# Reading a two-helix minibinder against rhamnose mutarotase

The target is a eukaryotic rhamnose mutarotase, an enzyme that interconverts the two ring forms of the sugar L-rhamnose. The binder is a 66-residue minibinder made of two helices joined by a short loop.

Target: MAPKRVCQIIRIKPDRLDEYVHLHANAWPGVLETLEQAHFKNYTIHHYAENNLLIAHFTYVGDDWEGDCQKIAENEETRRWWALTDGMQESLVEGATGSGGEKGWWVDLPEVFHFEGSR

Starting binder: SSEEELSEIMEYLEELIDMVEEMIQELMEESGSGSEENRKEVRILIFLINILQTALVEAEREQEEQ

## The site on the target

The binder lies across a mixed surface. The target's L23, A83, L84 and M88 offer greasy contact, and W28 adds a broad aromatic face, with P29 and G30 beside it. Charge surrounds them: D15, D18, E19, E33 and E77 are acidic, while R16 and R80 are basic.

Helix 1 of the binder uses I17, D18 and E21 around the target's R80, I24 on L84, and M28 near R16 and M88. Helix 2 runs from R39, V42 and I46 near E19, through I49, N50 and Q53 around W28, to T54 and V57 by P29 and R61, which pairs with E33.

Both the structures and the binding outcomes described here are computed predictions; none of them has been measured. Each design below changes the template, meaning the best design so far, and its edits carry forward only if it becomes the new template.

## Helix centers and the start of helix 2

Problem: Does I46->L reduce the binder's affinity for the target? I46 sits mid-helix 2, where it packs against the target's E19, H22 and L23.

Solution: No, the predicted affinity stays about where it was, and the template keeps I46. L46 touches the same three residues. M28 gains contact with the target's L84, while R43 loses its contact with H22. Leucine and isoleucine are similar in size and equally greasy, which probably explains the small effect.

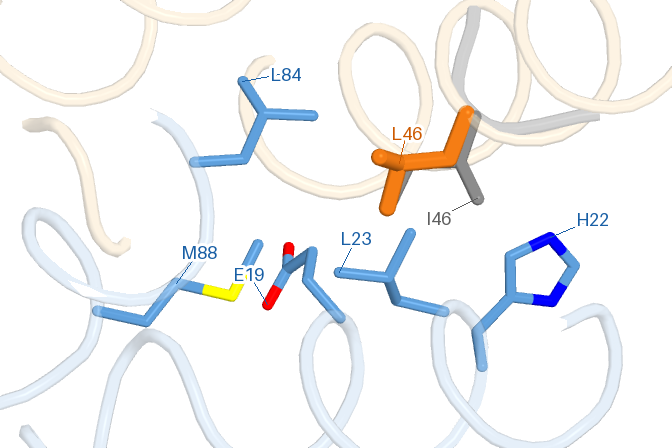
I46->L at the target's E19, H22, L23, L84 and M88, with the old side chain in gray, the new one in orange and the target's residues in blue. Here and below, any dashes link polar atoms that lie close in one sampled model; a bond that most other predictions lack is treated as absent in the text.

Problem: How does the E21->L variant stack up against the template on binding? E21 is on helix 1 and lies against the target's R80, with no salt bridge modelled between them.

Solution: It is predicted to come out ahead, so L21 joins the template. The new side chain still packs on R80 and now reaches the target's A83 and L84 too. Hydrogen bonds from S33 to R16 and from N50 to the backbone of A27 drop out, yet the prediction still improves. A likely reason is that a greasy side chain suits A83 and L84 better than a charged one.

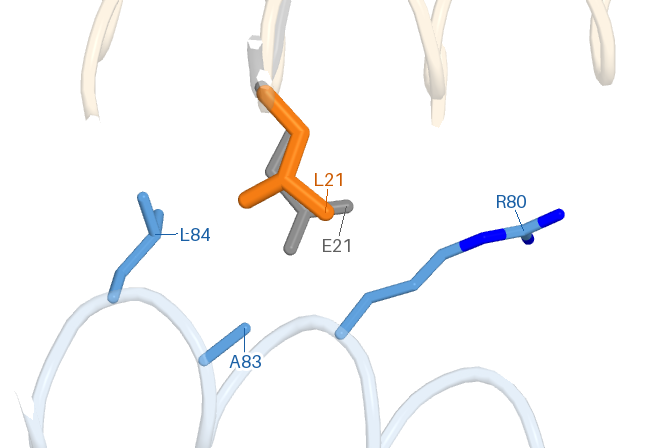
E21->L beside the target's R80, A83 and L84.

Problem: Good or bad for binding: N38->F? N38 opens helix 2, just after the loop, and hydrogen-bonds to the target's R16.

Solution: Bad, according to the prediction, and N38 stays. F38 makes no lasting contact with the target. Phenylalanine's side chain cannot replace the lost hydrogen bond to R16, which may account for the weaker result.

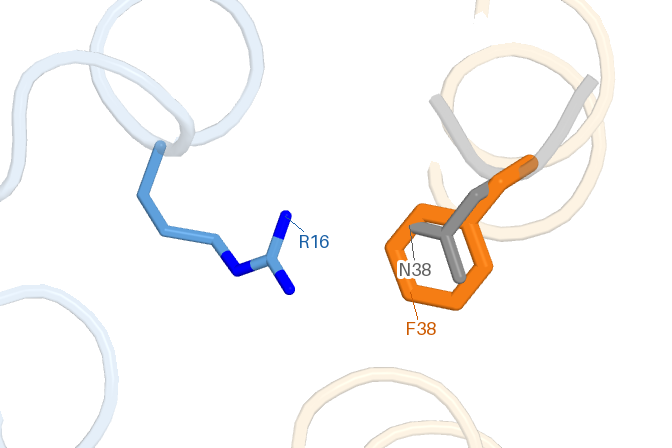
N38->F near the target's R16.

## Both helices around R80 and W28

Problem: How would binding to the target shift if the binder took on I17->V, I49->Y and T54->M together? On helix 1, I17 packs on the target's R80. On helix 2, I49 packs on W28, and T54 only grazes P29.

Solution: It would probably weaken, and by a large margin, so the template is unchanged. The model cannot place this variant reliably on the target, so there are no new contacts to compare. Nor can the loss be assigned to any one of the three edits.

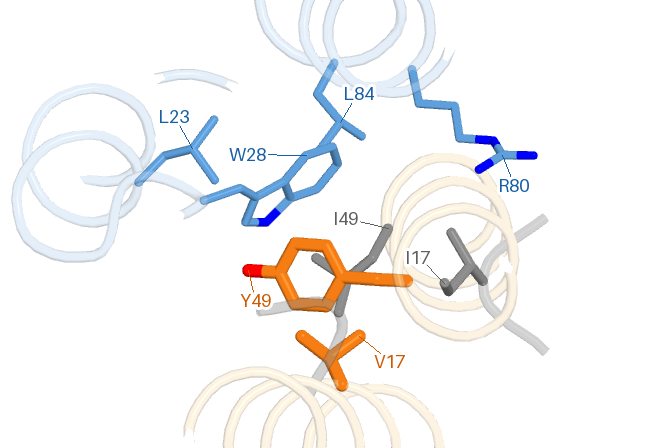
I49->Y and I17->V, with the target's L23, W28, R80 and L84.

Problem: Does the trio R43->L, I49->L and N50->K reduce the binder's affinity for the target? All three positions are on helix 2. R43 packs on the target's H22, while I49 and N50 both pack on W28.

Solution: Yes, the computed affinity falls, and none of the three is kept. Locally little seems wrong: L43 touches E19 and H22 and makes a backbone hydrogen bond to H22, L49 stays on W28, and K50 reaches N26 and W28. Elsewhere, though, L21 loses A83 and N38 loses its hydrogen bond to R16. Those losses may contribute, but the edits cannot be separated.

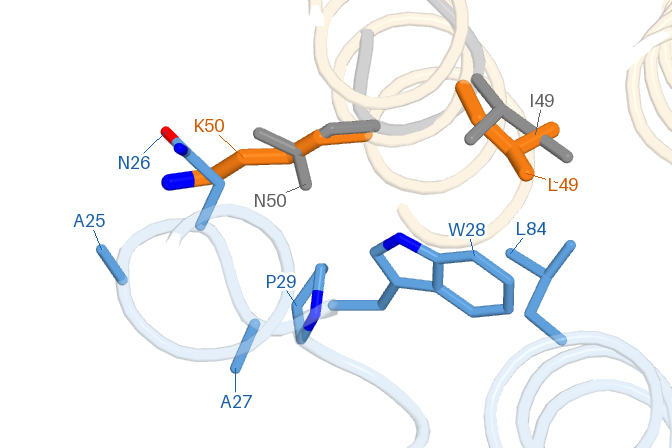
N50->K and I49->L, with the target's A25, N26, A27, W28, P29 and L84.

Problem: How does the variant with I17->H, E29->S and N38->R stack up against the template on binding? I17 packs on the target's R80, E29 near the end of helix 1 has no steady contact with the target, and N38 hydrogen-bonds to R16.

Solution: Behind it, by prediction, and the template stands. H17 gains ground, packing on W28, E77 and R80 and hydrogen-bonding to E77. S29 remains without a contact. R38 merely brushes E19, and the bond to R16 is gone. New polar contacts appear from E14, M28 and S33, while I46 loses E19. One possible cost is a positive side chain at 38, close to the positive R16, though this mixture cannot prove it.

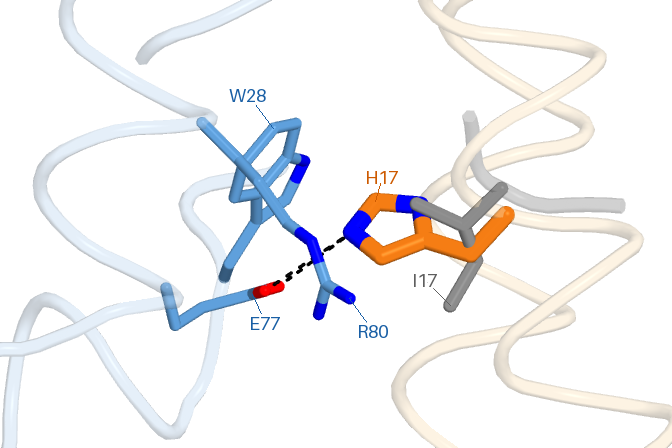
I17->H beside the target's W28, E77 and R80.

Problem: Good or bad for binding: I17->V, this time alone? I17 packs on the target's R80 from helix 1.

Solution: Neither good nor bad in the prediction, so I17 stays. V17 still packs on R80, and R39 picks up a salt bridge with the target's D18. Valine is slightly smaller but just as greasy, which fits a level result. It also makes I17->V an unlikely main cause of the steep predicted loss seen when it was combined with I49->Y and T54->M.

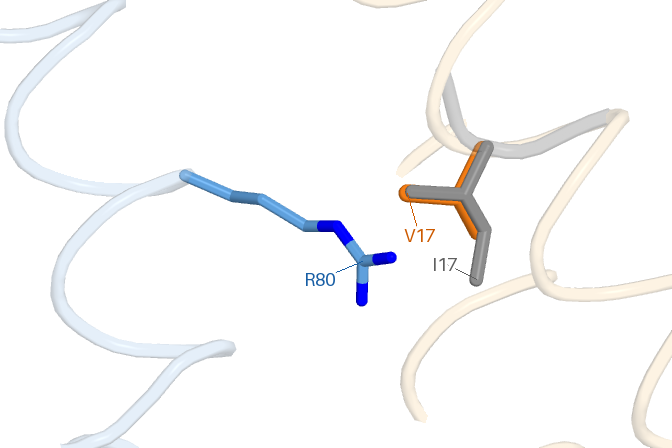
I17->V against the target's R80.

## The loop and the middle of helix 2

Problem: How would binding to the target shift if the binder took on S33->K, N50->V and Q53->G? S33, in the loop, makes a backbone hydrogen bond to the target's R16. On helix 2, N50 packs on W28, and Q53 packs on W28 and E77.

Solution: It would likely weaken severely, and the template is retained. The variant has no dependable predicted placement, so its contacts cannot be read. Glycine has no side chain with which to cover W28 and E77, and it tends to loosen helices, so Q53->G is a plausible contributor. The other two edits could matter as well.

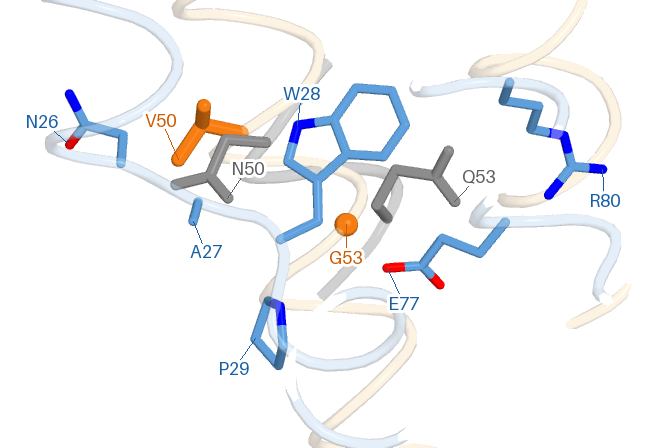
N50->V and Q53->G, with the target's N26, A27, W28, P29, E77 and R80.

Problem: Does I46->R reduce the binder's affinity for the target? In the current template, I46 packs on the target's E19 and L23.

Solution: Yes, and the predicted drop is large, so I46 remains. No trustworthy docked arrangement emerges for this variant. Arginine could in principle pair with E19, but its charge is a poor match for greasy L23, which probably outweighs that benefit. Here a single edit is enough to undo the predicted complex.

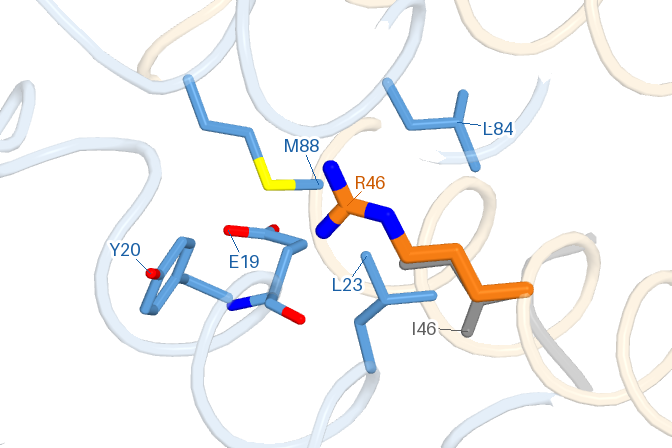
I46->R laid onto the earlier design's pose, near the target's E19, Y20, L23, L84 and M88.

Problem: How does the variant with L27->R, I46->R and Q53->R stack up against the template on binding? L27, late in helix 1, only skims the target's R16. I46 packs on E19 and L23, and Q53 on W28 and E77.

Solution: Far behind it, the prediction says, and all three edits are dropped. Again the modelled position on the target is too uncertain to interpret. I46->R had a similarly large predicted cost by itself, so it may account for much of this one. What the arginines at 27 and 53 add is unknown.

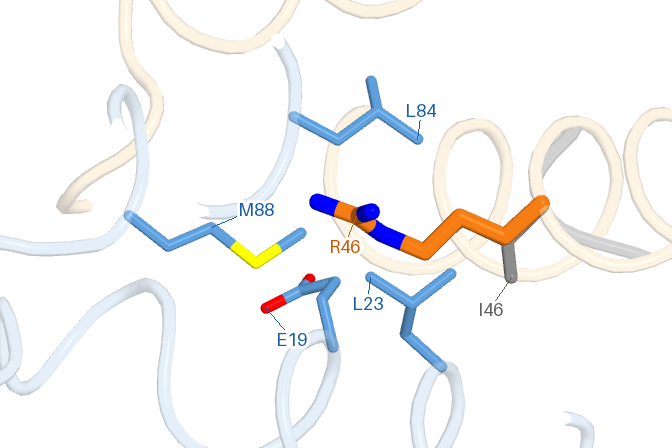
I46->R laid onto the earlier design's pose, near the target's E19, L23, L84 and M88.

## The end of helix 1 and the far half of helix 2

Problem: Good or bad for binding: E29->D? E29 sits near the end of helix 1 and has no steady contact with the target.

Solution: Neither, as far as the prediction can tell, and E29 is kept. D29 is equally detached. M28 next door loses its contact with the target's G87, with no visible penalty. The edit keeps the negative charge at a position that takes little part in the interface, so a level result is unsurprising.

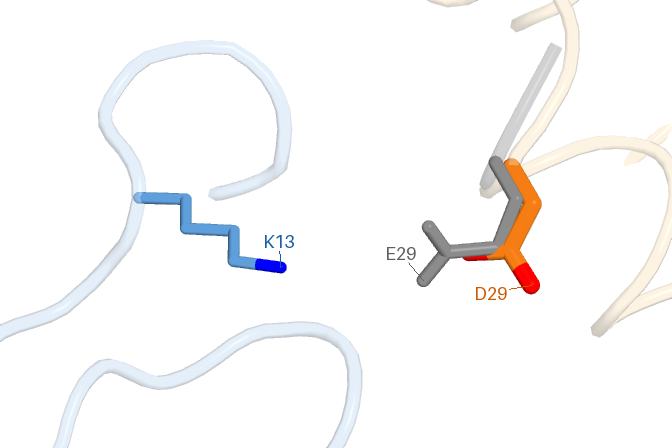
E29->D, with the target's K13.

Problem: How would binding to the target shift if the binder took on L27->F, R39->Y and T54->N? L27 skims the target's R16, R39 near the start of helix 2 packs on E19, and T54 lightly meets P29.

Solution: It would probably weaken, and the template holds. F27 and N54 touch no more than their predecessors did, while Y39 moves from E19 to D15. N50 gains a hydrogen bond to W28 and Q53 one to E77, but S33, R43 and I46 lose contacts with R16, H22 and L23. Tyrosine lacks arginine's positive charge in an acidic neighborhood, which may be part of the cost.

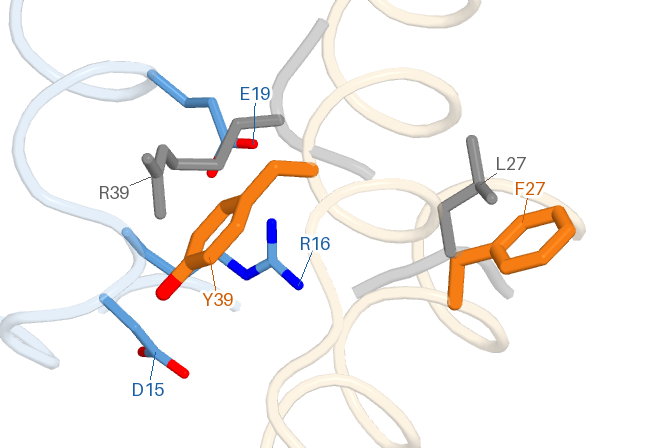
R39->Y and L27->F, with the target's D15, R16 and E19.

Problem: Does V57->W reduce the binder's affinity for the target? V57 lies in the far half of helix 2 and lightly touches the target's G30 and E77.

Solution: No, it raises the predicted affinity by a large margin, and W57 enters the template. The new side chain packs on P29, G30 and E33 and hydrogen-bonds to E33. Tryptophan is large enough to cover surface that valine leaves open, and it can hydrogen-bond as well, a likely basis for the gain.

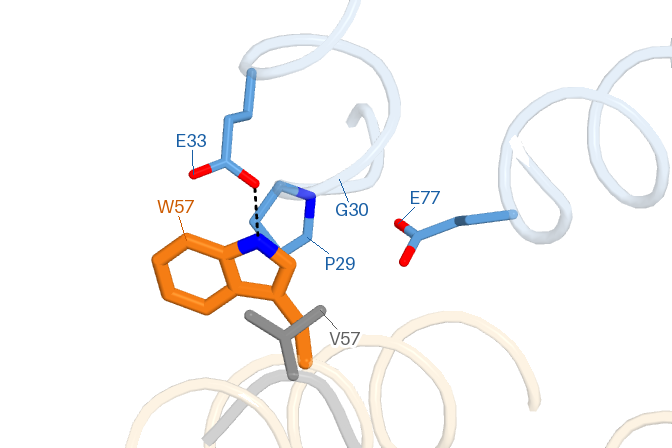
V57->W among the target's P29, G30, E33 and E77.

## The acidic rim and R80

Problem: How does the variant with N38->T, R43->K and N50->A stack up against the template on binding? N38 hydrogen-bonds to the target's R16, R43 packs on H22, and N50 packs on W28.

Solution: Roughly level in the prediction, so the template does not change. T38 loses its contact with R16, and A50 shifts from W28 to N26. K43, however, packs on D18 and H22, forms a salt bridge with D18 and makes a backbone hydrogen bond to H22. That new charge pairing may offset the losses, though the edits were not tested apart.

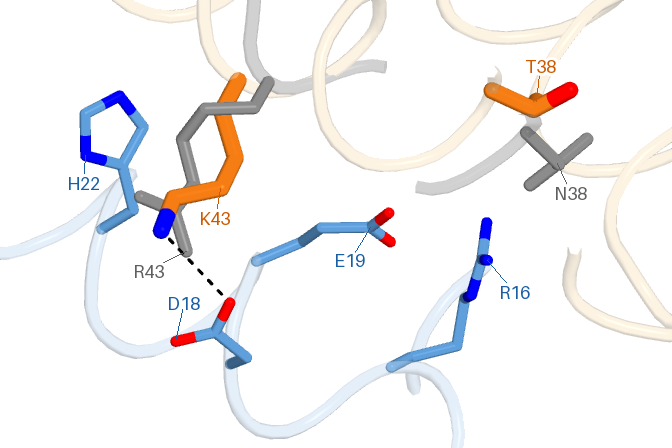
R43->K and N38->T, with the target's R16, D18, E19 and H22.

Problem: Good or bad for binding: I17->V, R39->K and I46->L together? I17 packs on the target's R80. R39 packs on E19 and forms salt bridges with D18 and E19. I46 packs on E19, H22 and L23.

Solution: Good, by prediction, and all three edits move into the template. V17 keeps R80, K39 now packs on D15, and L46 covers E19, H22 and M88. Q53 gains hydrogen bonds to E77 and R80. I17->V and I46->L were each level alone in earlier templates, so the gain may come from R39->K or from the combination. The contacts do not settle which.

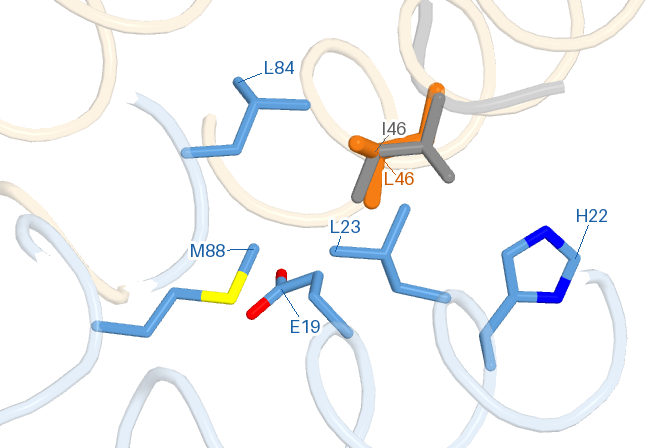
I46->L, with the target's E19, H22, L23, L84 and M88.

Problem: How would binding to the target shift if the binder took on Q53->E? Q53, on helix 2, packs on the target's W28 and E77 and hydrogen-bonds to E77 and R80.

Solution: It would probably not shift, and Q53 stays. E53 keeps its packing and forms a salt bridge with R80, but its negative charge now sits near that of E77. D18 of the binder loses its own salt bridge with R80, and K39 trades D15 for a salt bridge with E19. Attraction to R80 and repulsion from E77 plausibly cancel out.

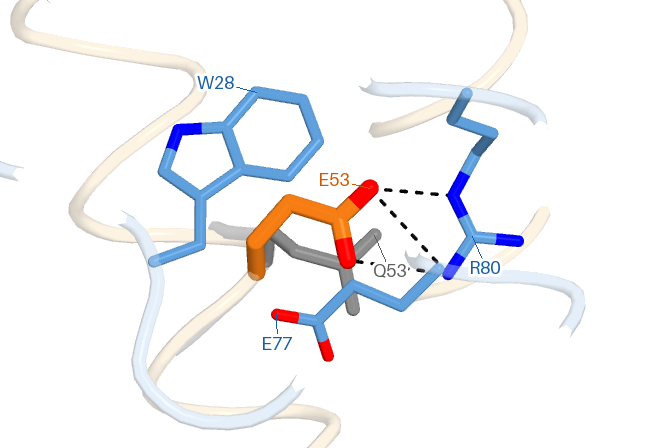
Q53->E between the target's W28, E77 and R80.

Problem: Does the set V17->W, R43->L and L56->D reduce the binder's affinity for the target? V17 packs on the target's R80, R43 packs on H22, and L56 on helix 2 barely reaches R80.

Solution: Yes, the computed affinity drops sharply, and the template survives intact. Yet many contacts look favorable: W17 packs on W28 and R80, L43 on E19 and H22, and D56 forms a salt bridge with R80. Against that, the binder's D18 loses its salt bridge with R80, L21 loses R80 and T54 loses P29. These changes do not clearly explain so large a fall.

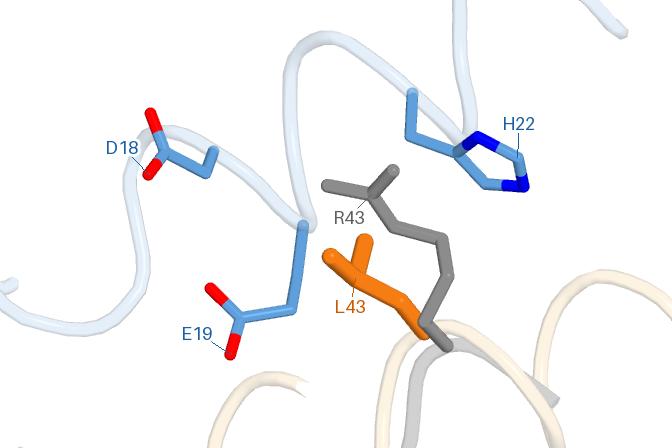
R43->L, with the target's D18, E19 and H22.

## The best design

The best design overall is the template that carries E21->L, V57->W, I17->V, R39->K and I46->L. It is predicted to bind far better than the starting binder.

Final binder: SSEEELSEIMEYLEELVDMVLEMIQELMEESGSGSEENKKEVRILLFLINILQTALWEAEREQEEQ

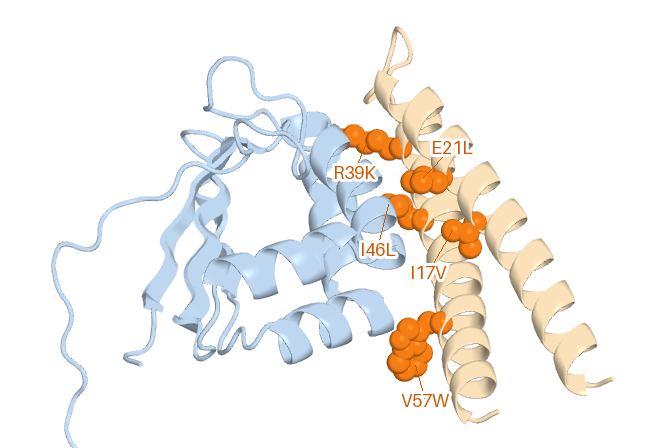
The whole final complex, with the target in pale blue, the binder in pale orange and the side chains that differ from the start as orange spheres.

## What this target wants from a binder

The predictions favor greasy side chains at the center. Leucine at 21 suits the target's A83 and L84, and I24 adds to the contact with L84. Position 46 accepts isoleucine or leucine but not arginine. Position 17 does well with isoleucine or valine beside R80; histidine and tryptophan appeared there only in weaker combinations, so their own effects remain open.

Around W28 and P29, coverage matters. Tryptophan at 57 is the clearest single gain, reaching P29, G30 and E33. I49 and N50 are sound choices facing W28, although their replacements were tested only in groups. Position 53 takes glutamine or glutamate, both of which can engage R80, while glycine and arginine appeared only in combinations that failed badly in the predictions.

At the rim, charge should complement the target. Lysine at 39 suits the acidic patch of D15, D18 and E19, and a basic residue at 43 looks sensible near D18 and H22; leucine at 43 featured only in weaker groups. R61 pairs with E33, and the binder's D18 with R80. Asparagine at 38 is a good partner for R16, and phenylalanine there is best avoided, but threonine was tolerated alongside other edits, so that hydrogen bond may not be essential. Position 29 matters little as long as its charge is kept.